Editing a nanobody against PaREP6

The target was PaREP6 from the TACK group: MEKWKKLEEEAREIRRSEADWNFIESQPPKIRAALKFYVETGDLYVASRIADMSIEEFNDLRKRAGIPNVC

The starting nanobody, numbered sequentially along its chain, was: QVQLQESGGGLVQAGGSLRLSCAASGSIDSIAPMGWYRQAPGKQREFVAISYRGIDFDAGSVKGRFTISRDNAKNTVYLQMNSLEPEDTAVYYCNVWWNGRDYWGQGTQVTVSA

Predicted complex (target, then binder):
Amino acid sequence: MEKWKKLEEEAREIRRSEADWNFIESQPPKIRAALKFYVETGDLYVASRIADMSIEEFNDLRKRAGIPNVC
Amino acid sequence: QVQLQESGGGLVQAGGSLRLSCAASGSIDSIAPMGWYRQAPGKQREFVAISYRGIDFDAGSVKGRFTISRDNAKNTVYLQMNSLEPEDTAVYYCNVWWNGRDYWGQGTQVTVSA
């Protein structure tokens, strides 16, 4: 049993279910893409680069989008 | 060091298709994020698609028309672009994030005529 993959899938589902999709869908295309990428991967750094902002700035955006920091 | 080589760009009529390729040379891990960005004249560089840890993800503006794929054995990513529109005209850049650094290709021009 690949426990690591099961935990990753569970974390992804938590991010998907708790995210504020109205907020995410209302964002400009670049920001929307970055938030959706974060929902799918939990990778804060790569998501911040897609959004063209600092990790600190993106982390604040993640919080506003209701996306829990679970990986 | 990592070097990226894009190919497959060109001139195509609206509604047409192109397939871009980007091969990475040097030592990179097969899990490194690899993807595509584009930049039209006078505009900021724009995210197009990324392949990372078995997840292929594209920007909403190209959803349904562009498909990224990856061959980890060759450290190569592809961008299949269908139903091309004049607004897709841009220089397309390959990107990989590896060992704390961004690496960028030289870019390949895609021009879509009406």

All structures and binding effects described here were computed, not measured.

With I50V, Y52M and I55T, the binder was predicted to bind far less avidly than the starting design. In its CDR2, Ile50 had rested on target Phe37, Tyr52 had hydrogen-bonded to target Asp43, and Ile55 had leaned on target Thr41. The edits removed nonpolar bulk and the tyrosine hydroxyl, but no reliable pose emerged to show which mattered.

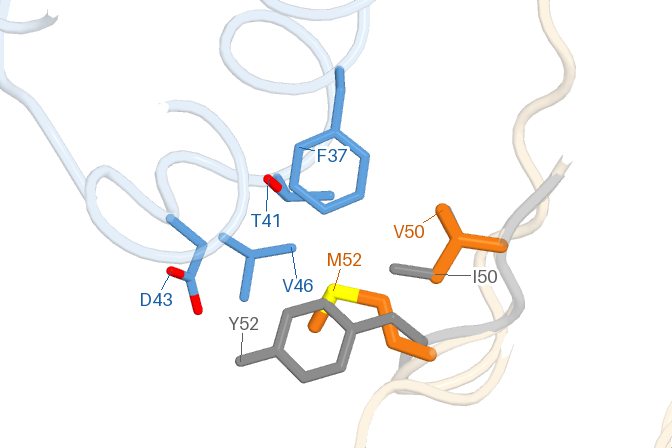
Y52M and I50V overlaid on the earlier pose, with old side chains gray, new ones orange, and target Phe37, Thr41, Asp43 and Val46 blue. Each close-up shows one of several predicted models, with close polar atoms joined by dashes; the text follows the consensus of the predictions, so the two can differ.

Honestly, the Y52H, I55P and F57V mutant looked like a large step backward in the prediction. Binder Phe57 had covered target Ala33, Lys36 and Phe37, a wide span for valine, and proline may have strained CDR2. The complex could not be modelled with confidence.

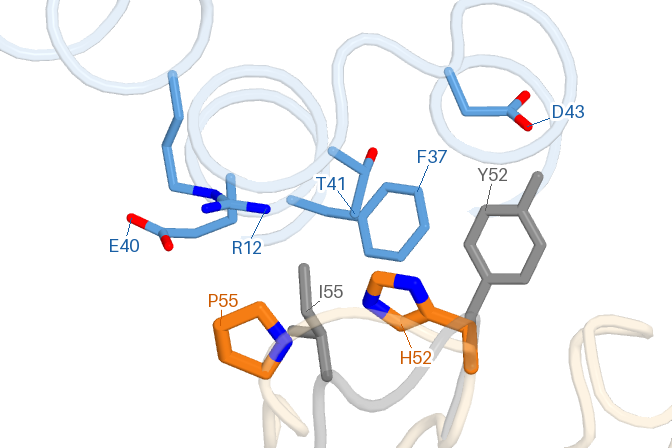
Y52H and I55P overlaid on the earlier pose, near target Phe37, Thr41 and Asp43.

Under Y52D and W97F, the computed affinity moved upward, and this mutant became the running best. Binder Asp52 lost tyrosine's hydrogen bond to target Asp43 and put a like charge beside it, though it gained contact with target Phe37. In CDR3, Phe97 did not keep tryptophan's hold on target Tyr45 and Arg49. These contacts did not readily explain the gain.

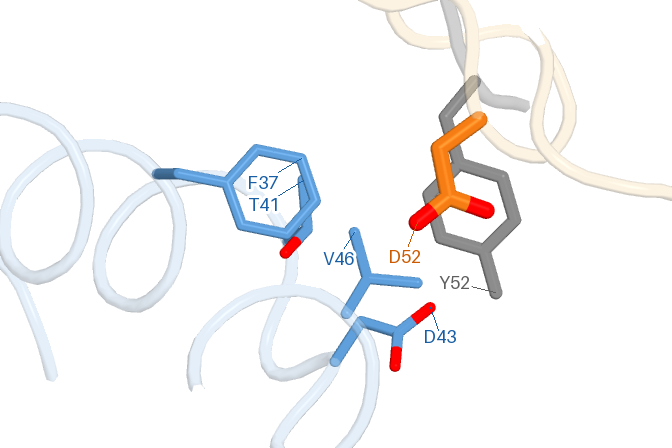
Y52D with target Phe37, Thr41, Asp43 and Val46.

When D52Y and I55T were made, binding was expected to be far poorer. Binder Tyr52 recovered its hydrogen bond to target Asp43 but left target Phe37, while binder Thr55 lost the packing on target Thr41 and only grazed Glu40. The lost packing may have outweighed the restored bond.

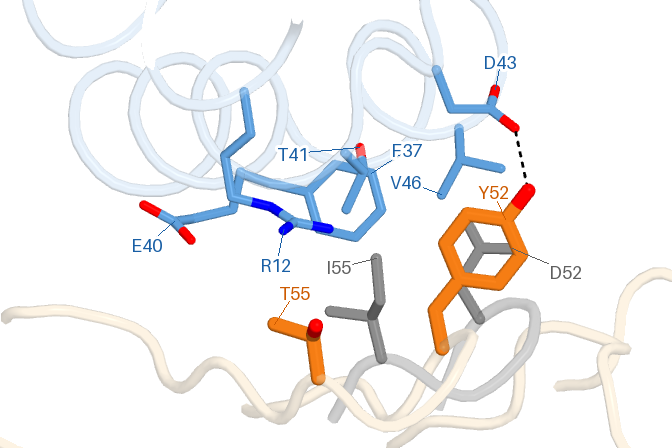
D52Y and I55T with target Phe37, Glu40, Thr41 and Asp43.

The binder was modified through F57V, F97T and G100M, and its predicted affinity fell. Binder Phe57 had spanned target Lys36, Phe37 and Glu40, whereas valine reached only Phe37. Binder Thr97 met target Tyr45 and Val46, Met100 also met Tyr45, and Ile55 reached target Glu40, apparently without making up for the missing ring.

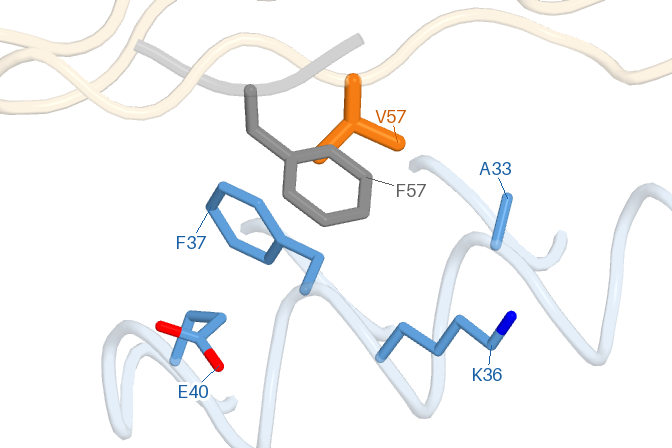
F57V with target Ala33, Lys36, Phe37 and Glu40.

Modelled binding strength for the D52G, R53N and F97Y mutant seemed far lower than for the running best, and its placement was uncertain. Glycine removed the binder side chain touching target Phe37, and neutral asparagine could not reproduce the salt bridge from binder Arg53 to target Asp43. Either loss could have contributed.

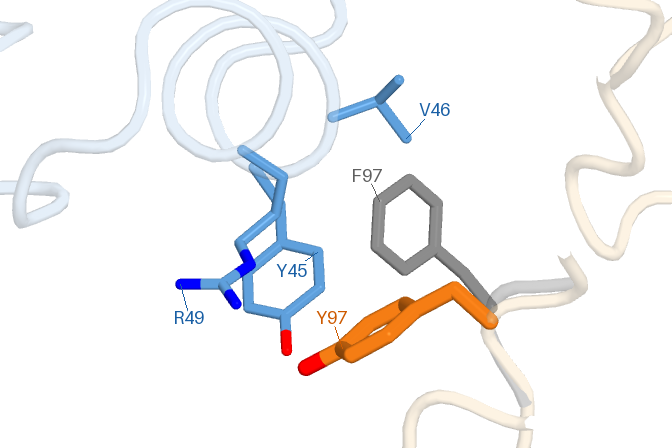
F97Y overlaid on the earlier pose, near target Tyr45, Val46 and Arg49.

With I31S and D52H, the binder was predicted to hold the target less avidly. Position 31, in CDR1, made no lasting contact either way. Binder His52 hydrogen-bonded to target Asp43 and touched Val46 instead of Phe37. The pose shifted, bringing binder Ile50 onto target Val46, while binder Phe57 traded target Lys36 and Glu40 for target Ile50, perhaps a poorer seat for its ring.

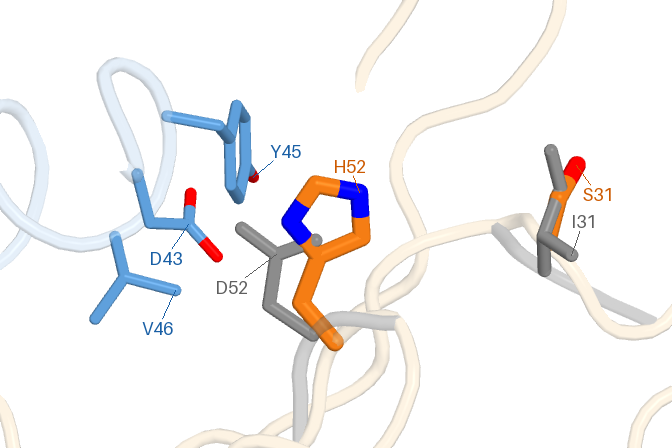
D52H and I31S near target Asp43, Tyr45 and Val46, with the old binder overlaid on the new pose.

The F97Y, G100D and D102Y mutant frankly looked like a major setback in the calculation. The binder sat differently, with Tyr97 on target Tyr45 and Val46, and Asp100 without a steady partner. Binder Asp102 had formed a salt bridge with target Arg49, whereas Tyr102 hydrogen-bonded to target Asp43. That charge pair may have helped orient CDR3.

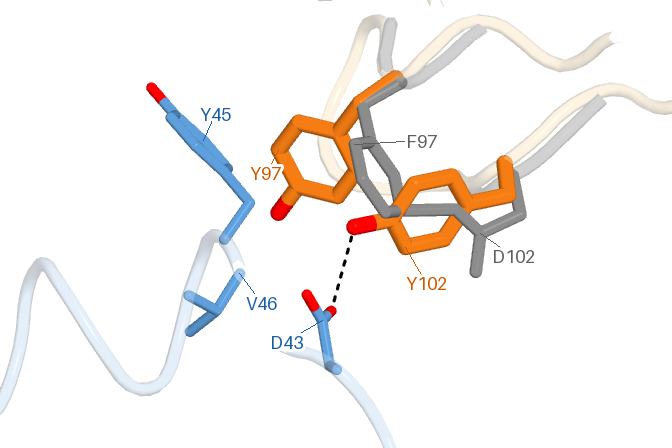
F97Y and D102Y near target Asp43, Tyr45 and Val46, with the old binder overlaid on the new pose.

Under I50L and F57L, predicted affinity dropped steeply, leaving no dependable pose. Both original binder residues had pressed against target Phe37. Since leucine is also hydrophobic, this patch probably depended on shape, whether isoleucine's branching, phenylalanine's flat ring or both.

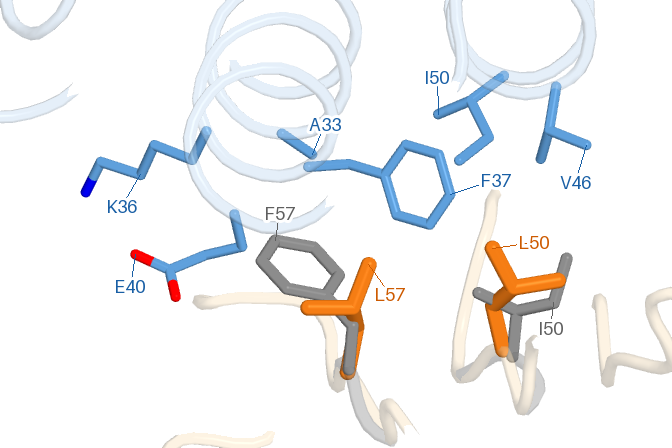
F57L and I50L overlaid on the earlier pose, near target Lys36, Phe37 and Glu40.

Once I55T, R101V and D102E were made, binding was expected to be far better, and all three were carried forward. Binder Thr55 kept the packing on target Thr41 and added a hydrogen bond to target Arg12. Binder Glu102, one methylene longer than aspartate, kept the salt bridge to target Arg49 and also lay against that residue. Val101 had no stable contact, but binder Phe97 now rested on target Tyr45, Val46 and Arg49. No edit could be credited alone, and I55T had already appeared in two much poorer mutants.

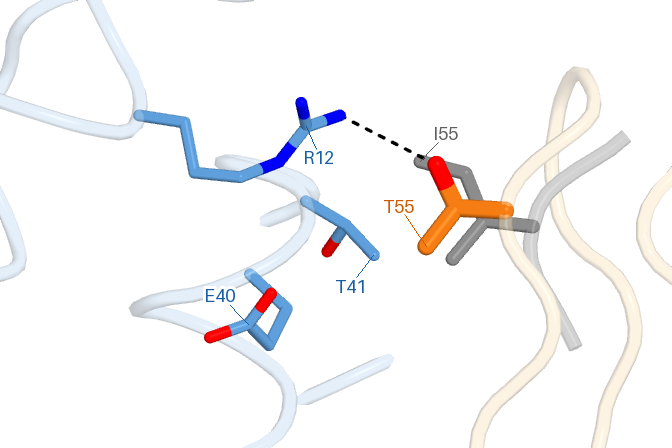
I55T with target Arg12, Glu40 and Thr41.

The binder was altered through D52W, R53K and F97L, and its computed affinity fell sharply. Leu97 kept phenylalanine's partners, which pointed toward CDR2. There, bulky Trp52 added contact with target Thr41, but Lys53 lost arginine's hydrogen bond to that residue's backbone. Binder Thr55 also lost its bond to target Arg12, and binder Phe57 left target Glu40.

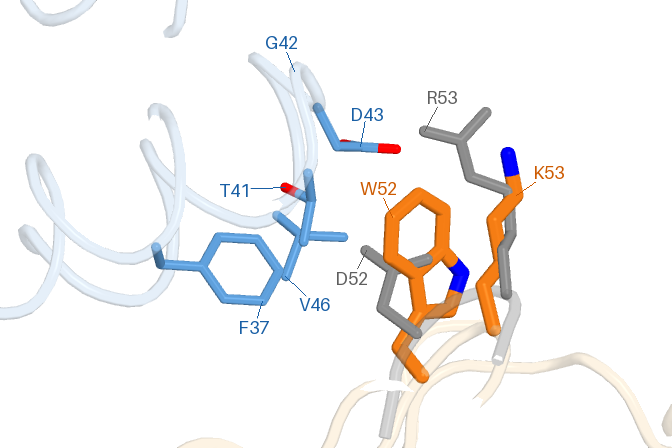
D52W and R53K with target Phe37, Thr41, Gly42 and Asp43.

Predicted binding for the R53Y and T55K mutant seemed far weaker than for the running best. Binder Arg53 and Thr55 had hydrogen-bonded to the target's Thr41 backbone and Arg12, respectively. Lysine might have been repelled by Arg12, though the pose was too uncertain to tell.

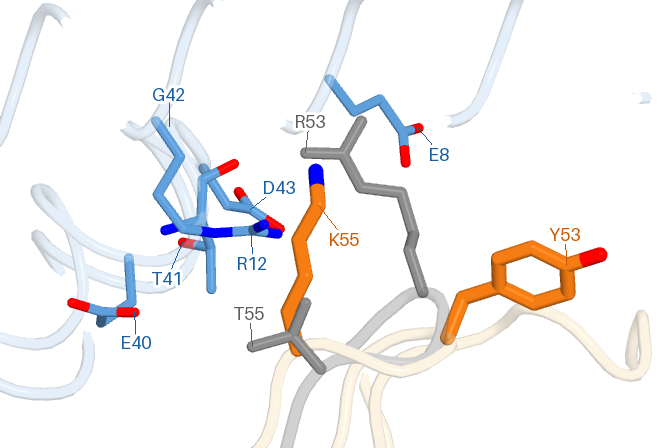
T55K and R53Y overlaid on the earlier pose, near target Arg12, Thr41 and Asp43.

With P33A, D52Y and E102D, the binder was modelled as binding much less avidly. In CDR1, Ala33 touched target Val46 as proline had. Binder Asp102 kept the salt bridge to target Arg49 but lost the packing. Binder Tyr52 again hydrogen-bonded to target Asp43, yet the hydrogen bonds of binder Arg53 and Thr55 disappeared, as did Phe57's contact with target Glu40. The same losses had accompanied Trp52, suggesting that a large ring here unsettled CDR2.

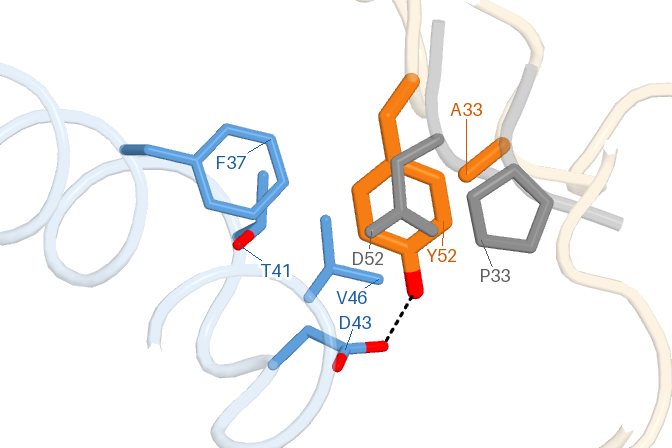
D52Y and P33A with target Phe37, Thr41, Asp43 and Val46.

Honestly, the R53K, F57V and G100L mutant looked far worse in the prediction, and it had no convincing pose. Binder Gly100 had only brushed target Tyr45. Likelier costs were Arg53's bond to the target backbone and the broad Phe57 ring, as both replacements had featured in earlier losses.

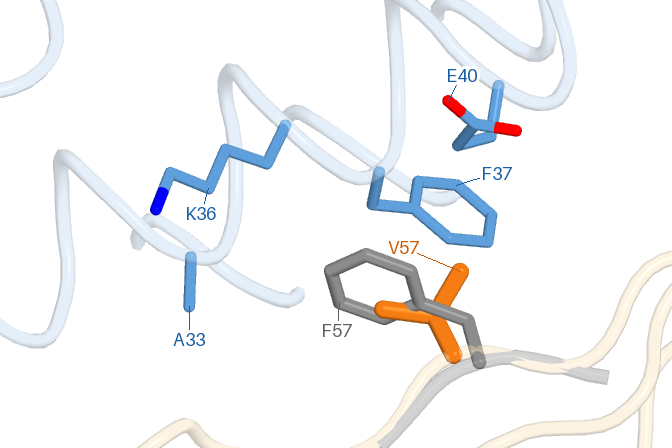
F57V overlaid on the earlier pose, near target Ala33, Lys36, Phe37 and Glu40.

Under I50R, F57W and F97V, computed affinity moved far downward. The binder's contacts with target Phe37 would have had to accommodate a charge and a larger ring, while valine offered less surface to target Tyr45, Val46 and Arg49. Without a trustworthy pose, these explanations remained guesses.

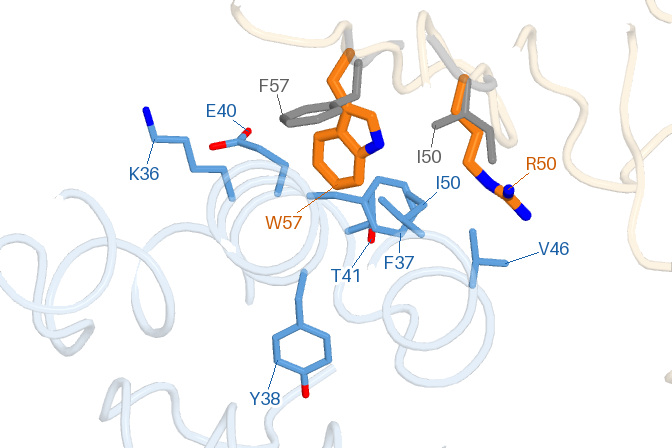
F57W and I50R overlaid on the earlier pose, near target Lys36, Phe37 and Glu40.

When I50Y, F57E and E102K were made, binding was predicted to be much poorer, with no well-defined complex. In the previous arrangement, binder Lys102 would have faced target Arg49 and binder Glu57 target Glu40, both potentially repulsive pairings. Binder Tyr50 may also have crowded target Phe37.

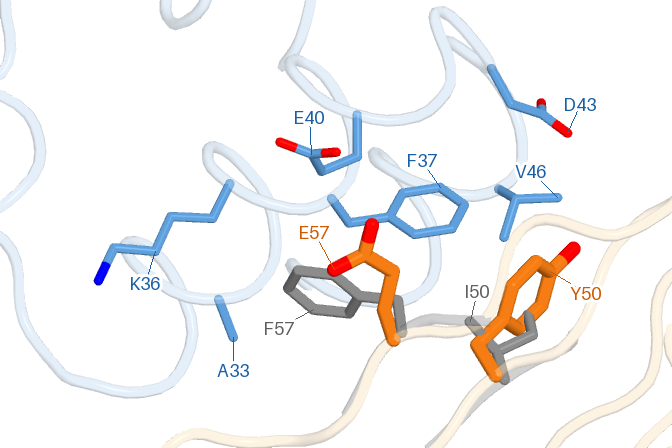
F57E and I50Y overlaid on the earlier pose, near target Lys36, Phe37 and Glu40.

The binder was modified through P33A, D58A and F97L, and its predicted affinity rose, making this the running best. Binder Ala33 stayed on target Val46, and Leu97 held target Val46 and Arg49 while releasing Tyr45. Binder Arg53 gained packing and a salt bridge with target Asp43, although Thr55 lost its bond to target Arg12. Position 58 made no steady contact before or after. The salt bridge may have helped, but no single edit could be credited.

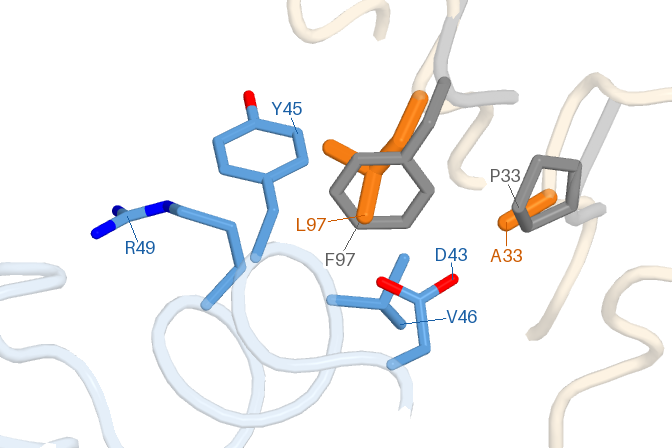
F97L and P33A with target Asp43, Tyr45, Val46 and Arg49.

The best design overall carried P33A, Y52D, I55T, D58A, W97L, R101V and D102E. It was predicted to bind far better than the start, through a confidently modelled interface, and its sequence was: QVQLQESGGGLVQAGGSLRLSCAASGSIDSIAAMGWYRQAPGKQREFVAISDRGTDFAAGSVKGRFTISRDNAKNTVYLQMNSLEPEDTAVYYCNVLWNGVEYWGQGTQVTVSA

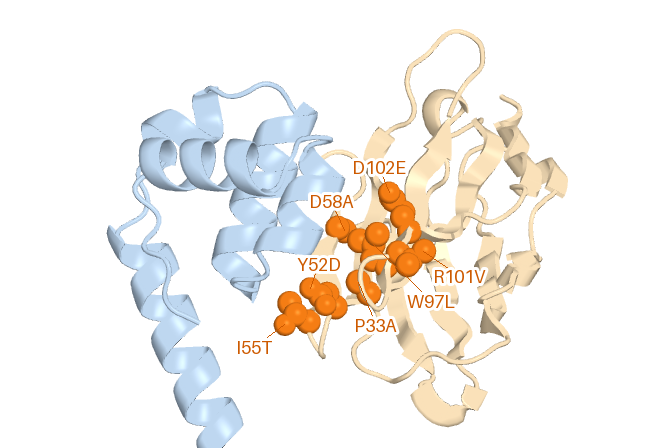
The whole final complex, with the target pale blue, the binder pale orange, and side chains that differ from the start as orange spheres.

Taken together, the predictions favored a close hydrophobic fit around target Phe37, supplied by binder Ile50 and Phe57, whose ring also covered target Ala33, Lys36 and Glu40. Binder Phe47, in the framework, lay on target Ile50, and binder Ala33 and Leu97 gave target Val46 modest nonpolar partners. The favored polar residues on the binder were Thr55 against target Thr41, Arg53 opposite target Asp43, and an acid at 102, preferably glutamate, opposite target Arg49. Compact Asp52 was also preferred, despite its like-charged neighbor on the target.

Because edits always came in groups, each preference was an inference. With that caution, the predictions argued against replacing binder Ile50, Arg53 or Phe57, putting a ring at 52 even where it could hydrogen-bond to target Asp43, and removing or reversing the negative charge at 102.